# Fitting a nanobody to prefoldin

The starting design is a nanobody that lays its CDR3 loop and part of its framework against the helices of its target, prefoldin from Scenedesmaceae. All structures and binding effects described here come from computation, not experiment.

Target sequence: MPEEKRQQEDLQPFIELQEKLAMNISFQQAVQQQLQRSMISTKRSELTLQELSSMSNSVPMYKQVGKAYFMAPMQQVVDELKDDISGSQDEAKKLVQQREHADKAIRATEAEIQELMKAHPEAVKQLAAMGS

Starting nanobody: QVQLVESGGGLVQAGGSLRLSCAASGLIFSSSTNGWFRQAPGKEREFVAAIDDKGNTKYADSVKGRFTISRDNSKNTQYLQMNSLKPEDTAVYYCAALRRHSPRTNVPIFYWGQGTQVTVSS

Backbone model:
Amino acid sequence: MPEEKRQQEDLQPFIELQEKLAMNISFQQAVQQQLQRSMISTKRSELTLQELSSMSNSVPMYKQVGKAYFMAPMQQVVDELKDDISGSQDEAKKLVQQREHADKAIRATEAEIQELMKAHPEAVKQLAAMGS
Amino acid sequence: QVQLVESGGGLVQAGGSLRLSCAASGLIFSSSTNGWFRQAPGKEREFVAAIDDKGNTKYADSVKGRFTISRDNSKNTQYLQMNSLKPEDTAVYYCAALRRHSPRTNVPIFYWGQGTQVTVSS
């Protein structure tokens, strides 16, 4: 009866790969949420720039520095918004790369699971008993 | 993150009863198929019972009539009522959940708890 020993070994690698797959998917979802927040922040800054383009340069502008507000020239506010947009765009590029890396890890783990399923039909039968 | 936490295991004499509980976070039991597996020393992990999102139940032949799976959707918790326990029921019992819809993958995702020991003495 060596079948029990082999089937226990087969199930353990399945459990580990299923956990790895779930972790990679959770990570990708977190990265996607960060990307969406970065895109919203960038859009907000872009809309602020658009509104400023219709205003007189003589309108007083105030910016927050710590807990205080200070008057600043409109051009300084505009320049800082442009820098914020550029930084947010750089962050978004990094997040897209992380999302693509996570996608590759998910697909690689899927392939490992499918290969394990082909090699261990006994383990597949036990898992299928629940899913039917 | 999905977490499944089992409780209610222990030592009981043959003919006795135990009720296992499994609480979930990060996954909604009422939207999944969930259930129980068990693993005795030196044996493979085997299916025990399942309940789907519609409340349909399925049991292994060895436990039919003795075990009952149920779910409390308000607590996101599933239960395994084990009656007429036999020494052969001695095992680590694992809570399991199958996510039916995963837009990120076509491979079914099973989530597992850490297990709770059930020991049935003669």

With each chain numbered sequentially, the nanobody's Phe37, Phe47, Ala96 and Phe110 gather around target Met130, while its residues 104, 105 and 107 reach a patch that includes target Ile25, Glu110 and Ile113. Each step makes substitutions in the parent, the best nanobody so far, and is compared with it.

## CDR2 and the CDR3 contacts

Lys58 in CDR2 hydrogen-bonds to the backbone of target Ala129. Can glutamine serve in its place? The variant ranks worse. It cannot be placed reliably on the target, so the idea that glutamine lacks the necessary reach or charge remains a guess.

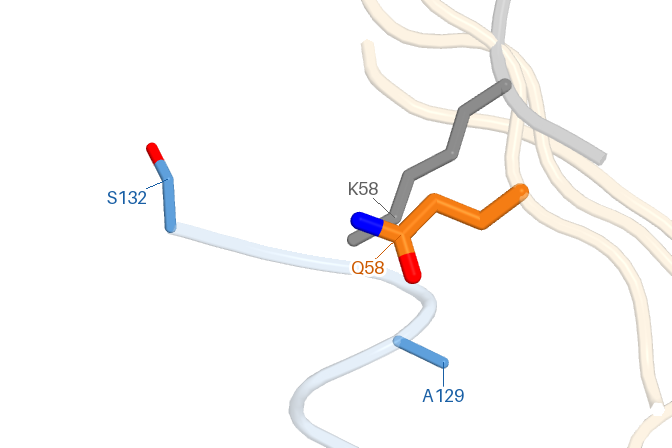
Glutamine (orange) in place of Lys58 (gray), with target Ala129 and Ser132 (blue). Here and below, any dashes link polar atoms that lie close in one sampled model; the text follows the consensus of the predictions, so the two can differ.

Tyr111 rests against target Ala22. What does phenylalanine do in its place? The ranking hardly moves. The new ring finds no lasting contact and the nanobody shifts, gaining interactions such as a salt bridge from its Arg99 to target Glu19 while losing others. These may cancel out, and the parent stays.

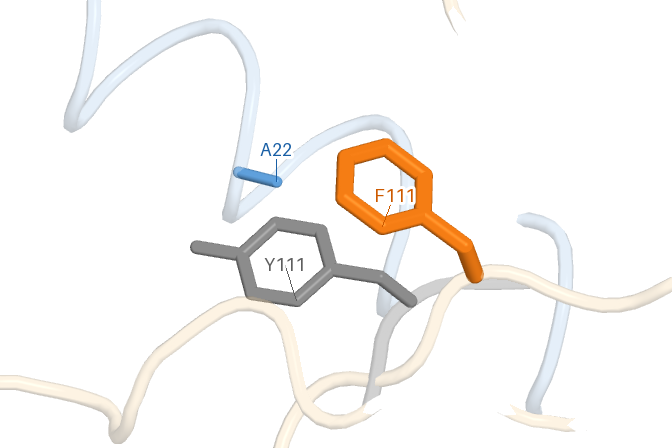
Phenylalanine in place of Tyr111, with target Ala22.

Ala97 only grazes target Met130, whereas Phe110 lies against target Gln18, Leu127 and Met130. What follows from isoleucine in place of Ala97 and leucine in place of Phe110? The pair is predicted to weaken binding. No dependable arrangement emerges, and either substitution could be responsible.

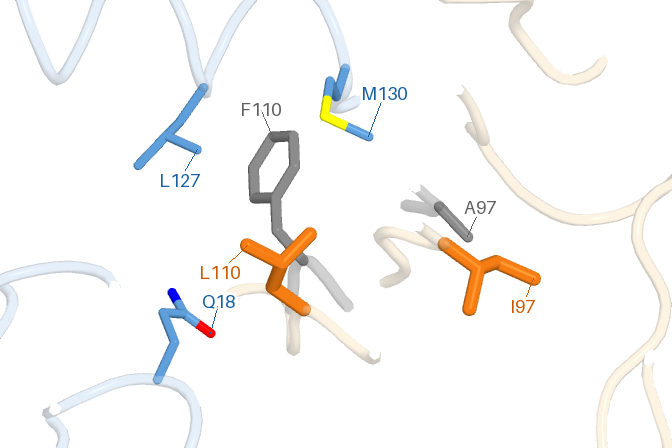
Isoleucine in place of Ala97 and leucine in place of Phe110, with target Gln18, Leu127 and Met130.

Would serine work in place of Val107, which touches target Leu21, Glu110 and Ile113? It is expected to hurt. Its contacts are uncertain, but a small polar side chain probably covers this largely hydrophobic patch poorly.

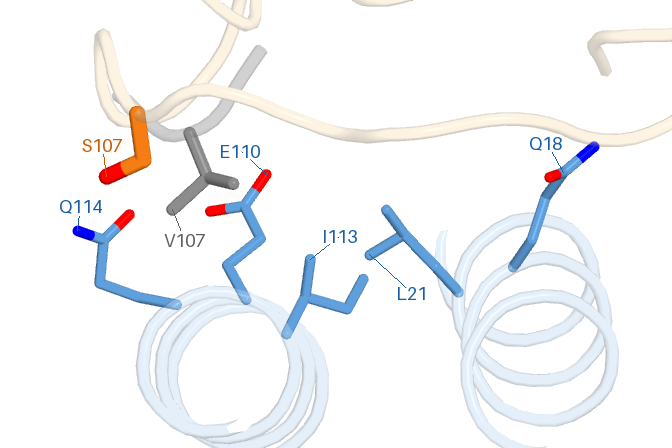
Serine in place of Val107, with target Leu21, Glu110 and Ile113.

Is there room for phenylalanine in place of Ala97, at the fringe of target Met130? It is predicted to be tolerated, ranking about level with the parent. The modelled complex is too uncertain to explain why, and alanine stays.

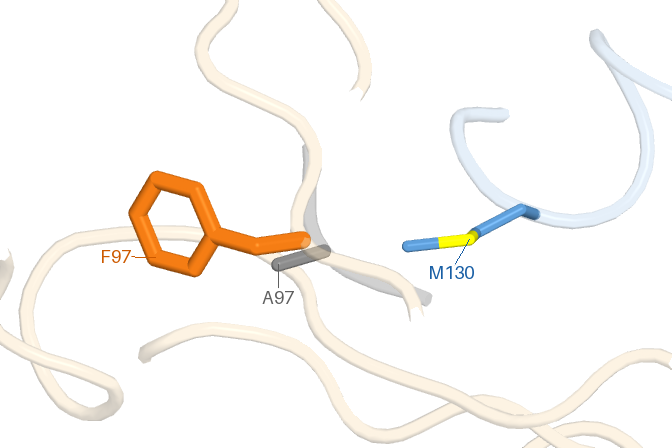
Phenylalanine in place of Ala97, with target Met130.

Ser102 brushes target Ile25, and Phe110 meets target Gln18, Leu127 and Met130. How does leucine in place of Ser102 fare alongside glutamate in place of Phe110? This design is predicted to bind worse. Its placement is unclear, though a charge among hydrophobic side chains is a plausible cost.

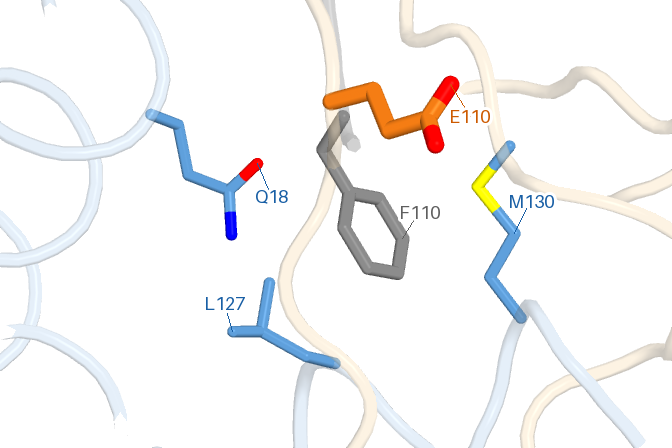
Glutamate in place of Phe110, overlaid on the parent's pose, with target Gln18, Leu127 and Met130.

What about glycine alone in place of Phe110, among those same neighbours? It ranks worse and yields no trustworthy structure. This isolated substitution suggests that the ring's packing matters, although glycine may also loosen the loop.

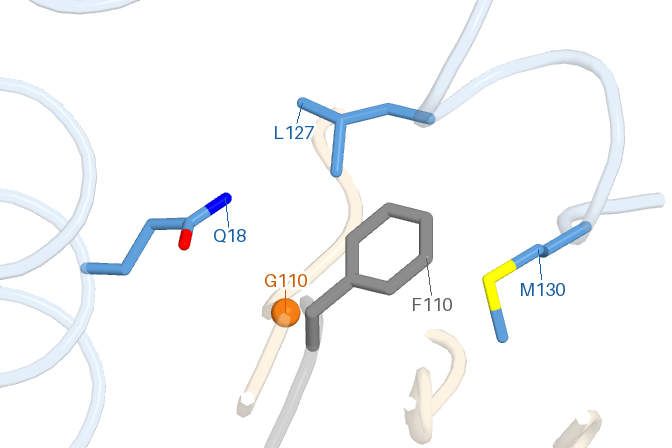
Glycine in place of Phe110, with target Gln18, Leu127 and Met130.

## CDR1 and the surface around target Ala22

Thr33 leans on target Met130, which Asn34 scarcely reaches. What comes of asparagine in place of Thr33 and methionine in place of Asn34? The pair ranks better and becomes the parent. Asn33 hydrogen-bonds to the backbone of target Met130, while Met34 remains peripheral. The nanobody's Ala50 and Leu98 gain contact with that target methionine, though Phe47 loses it, and Lys58 and Pro108 give up hydrogen bonds. A better overall fit there may explain the gain, which belongs to the pair.

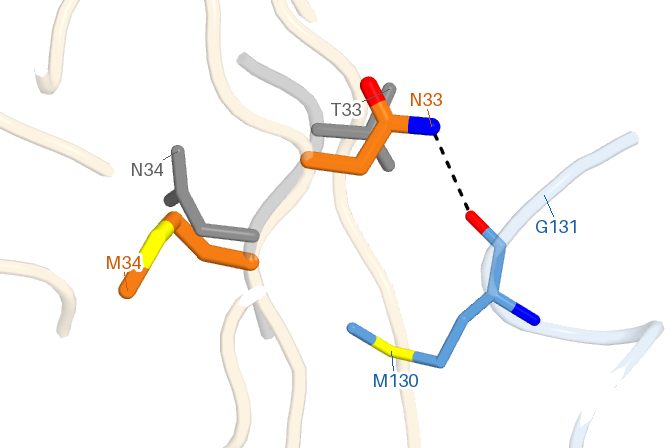
Asparagine in place of Thr33 and methionine in place of Asn34, with target Met130 and Gly131.

In this parent, Ile109 touches target Ile25. Does threonine in its place matter? Predicted binding is essentially unchanged, and isoleucine stays. Threonine meets target Ala22 instead, and the backbone of nanobody Pro108 regains its hydrogen bond to target Gln18, perhaps an even trade.

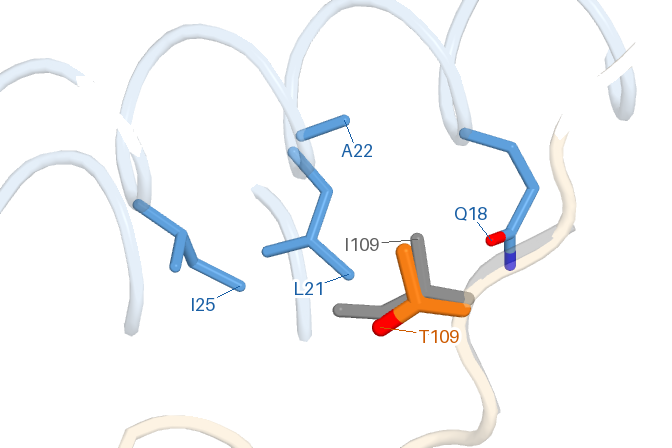
Threonine in place of Ile109, with target Gln18, Ala22 and Ile25.

Gly35 makes slight contact with target Met130, and Tyr111 sits on target Ala22. How do leucine in place of Gly35 and lysine in place of Tyr111 perform? Together they are predicted to be very damaging. With no reliable structure, crowding at position 35 and loss of the ring at 111 are both possible causes.

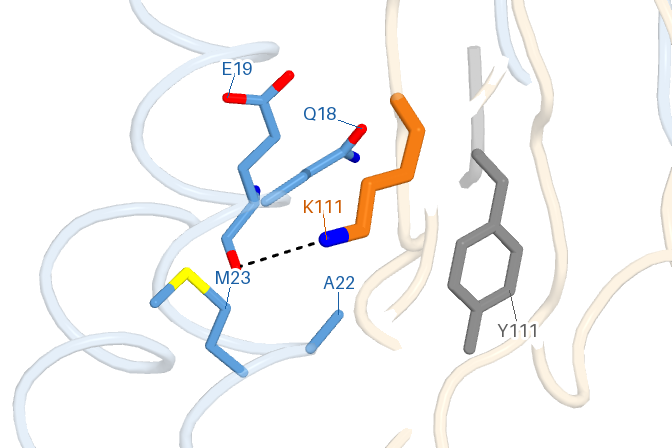
Lysine in place of Tyr111, with target Gln18, Glu19, Ala22 and Met23.

## The middle and base of CDR3

Arg104 now touches target Ile25 and hydrogen-bonds to target Gln28, while Val107 only skims its patch. What happens with tyrosine in place of Arg104 and leucine in place of Val107? The substitutions are predicted to strengthen binding, and both are kept. Tyr104 lies against target Ile25 and Gln29, with a backbone hydrogen bond to target Arg107. The nanobody's Leu107 reaches target Glu110 and Ile113. Fuller coverage of the helices probably helps, though the two contributions cannot be separated.

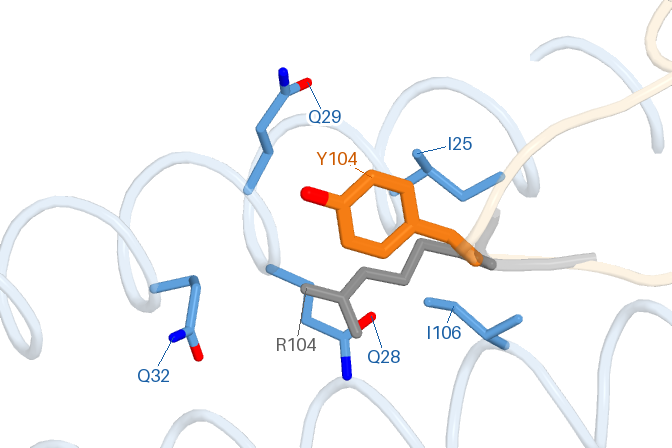
Tyrosine in place of Arg104, with target Ile25, Gln28 and Gln29.

Leu98 presses against target Met130. What does methionine do in its place? The design ranks far better and becomes the parent. Met98 keeps that contact and adds target Gly131, suggesting that a longer, unbranched side chain follows the end of the helix more closely.

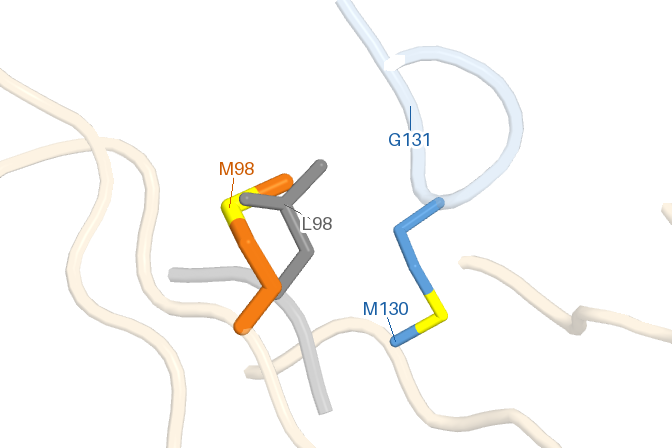
Methionine in place of Leu98, with target Met130 and Gly131.

Tyr104 now spans target Ile25, Gln28 and Gln29, while Thr105 touches target Ile25 and hydrogen-bonds to target Glu110. Do valine in place of Tyr104 and histidine in place of Thr105 suit this surface? The variant is predicted to bind far worse. Valine holds no consistent contact and histidine only grazes target Glu110, so the lost packing and hydrogen bond are likely causes.

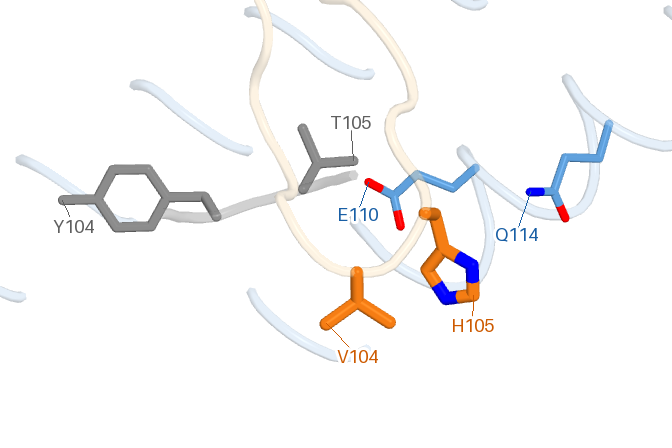
Valine in place of Tyr104 and histidine in place of Thr105, with the parent overlaid on the new pose and target Glu110 and Gln114 shown.

Ala97 still just brushes target Met130. How does phenylalanine in its place fare in this parent? Here it is expected to hurt. The nanobody shifts and the ring finds no stable partner on the target. The same substitution is neutral in the starting design, so its effect seems to depend on its surroundings.

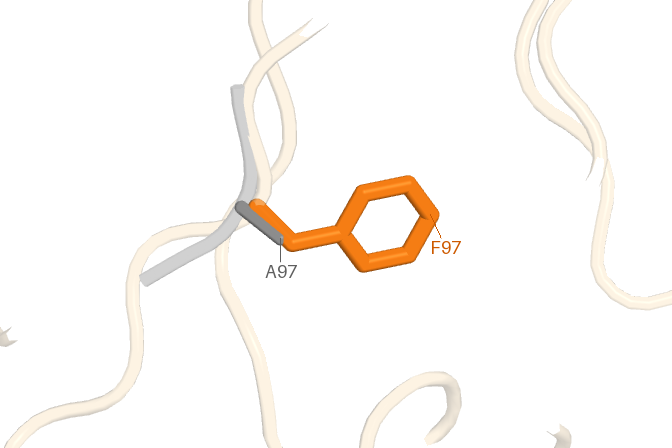
Phenylalanine in place of Ala97, with the parent overlaid on the new pose.

What about serine in place of both Ala97, near target Met130, and Thr105, which meets target Ile25 and Glu110? The design ranks far worse. Ser105 keeps the hydrogen bond to target Glu110, and the backbone of nanobody Asn106 adds another, but position 105 loses contact with target Ile25. Threonine's methyl group may matter, although Ser97 could share the blame.

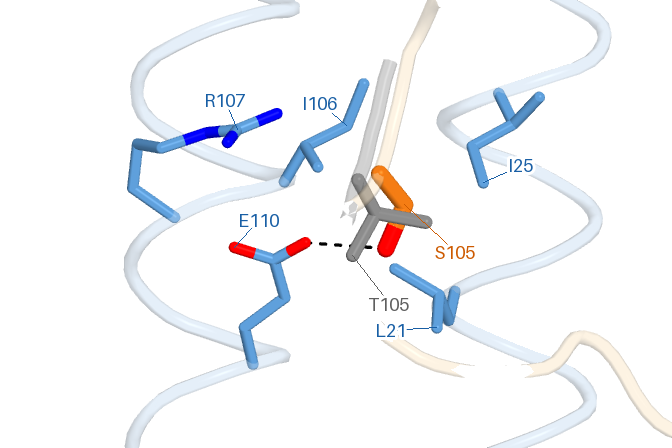
Serine in place of Thr105, with target Leu21, Ile25 and Glu110.

Ala96 contacts target Met130, and Tyr104 covers target Ile25, Gln28 and Gln29. How do methionine in place of Ala96 and leucine in place of Tyr104 compare? They are predicted to weaken binding. Both keep those partners and new backbone hydrogen bonds form, yet the nanobody's Arg45, Met98 and Phe110 lose target Leu11, Gly131 and Met130, respectively. Added bulk at position 96 may disturb the neighbouring packing.

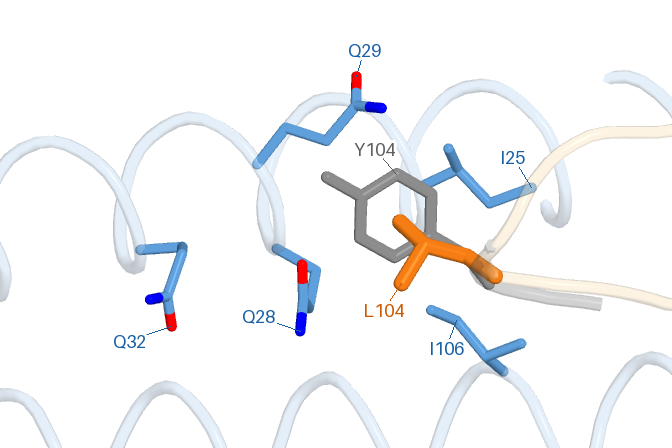
Leucine in place of Tyr104, with target Ile25, Gln28 and Gln29.

Thr105 links target Ile25 and Glu110, and Leu107 rests on target Glu110 and Ile113. What results from methionine in place of Thr105 and histidine in place of Leu107? The pair is expected to hurt badly. No secure placement shows why, but methionine lacks threonine's hydroxyl, and histidine is more polar than leucine.

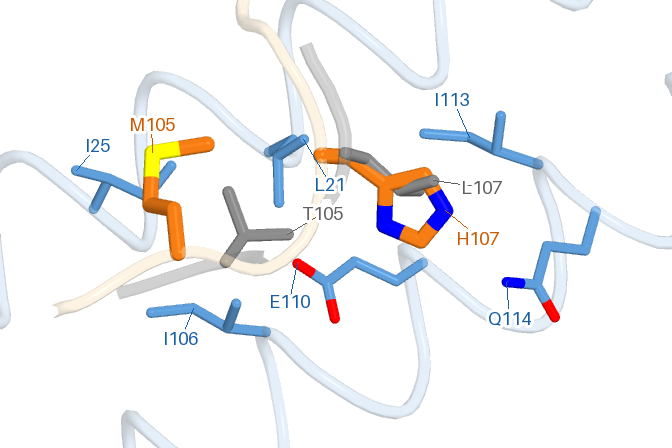
Methionine in place of Thr105 and histidine in place of Leu107, with target Ile25, Glu110 and Ile113.

## The whole interface

The best design carries Asn33, Met34, Met98, Tyr104 and Leu107. It ranks far better than the start, and its interface is predicted with moderate confidence.

Final nanobody: QVQLVESGGGLVQAGGSLRLSCAASGLIFSSSNMGWFRQAPGKEREFVAAIDDKGNTKYADSVKGRFTISRDNSKNTQYLQMNSLKPEDTAVYYCAAMRRHSPYTNLPIFYWGQGTQVTVSS

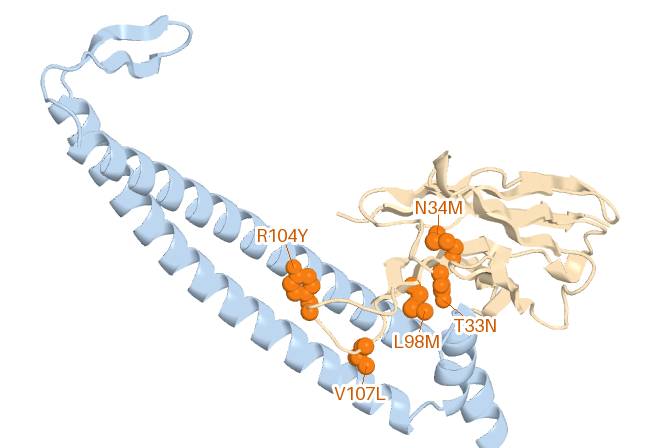
The final complex, with the target pale blue, the nanobody pale orange and side chains that differ from the start as orange spheres.

The predictions favor a hydrophobic enclosure for target Met130. The clearest evidence supports methionine at nanobody position 98 and phenylalanine at 110, each tested by a single substitution. Asn33, favored together with Met34, adds a hydrogen bond to the target's backbone there.

Along the helices, they favor tyrosine at 104 over target Ile25 and Gln29, threonine at 105 between target Ile25 and Glu110, and a hydrophobic residue such as leucine at 107 against target Ile113. These preferences rest mostly on paired substitutions.

Threonine at 109 and phenylalanine at 111 appear tolerated without benefit. The predictions argue against glutamine at 58, polar residues at 107 and removing the ring at 110, and they tentatively favor leaving the small Gly35, Ala96 and Ala97 as they are.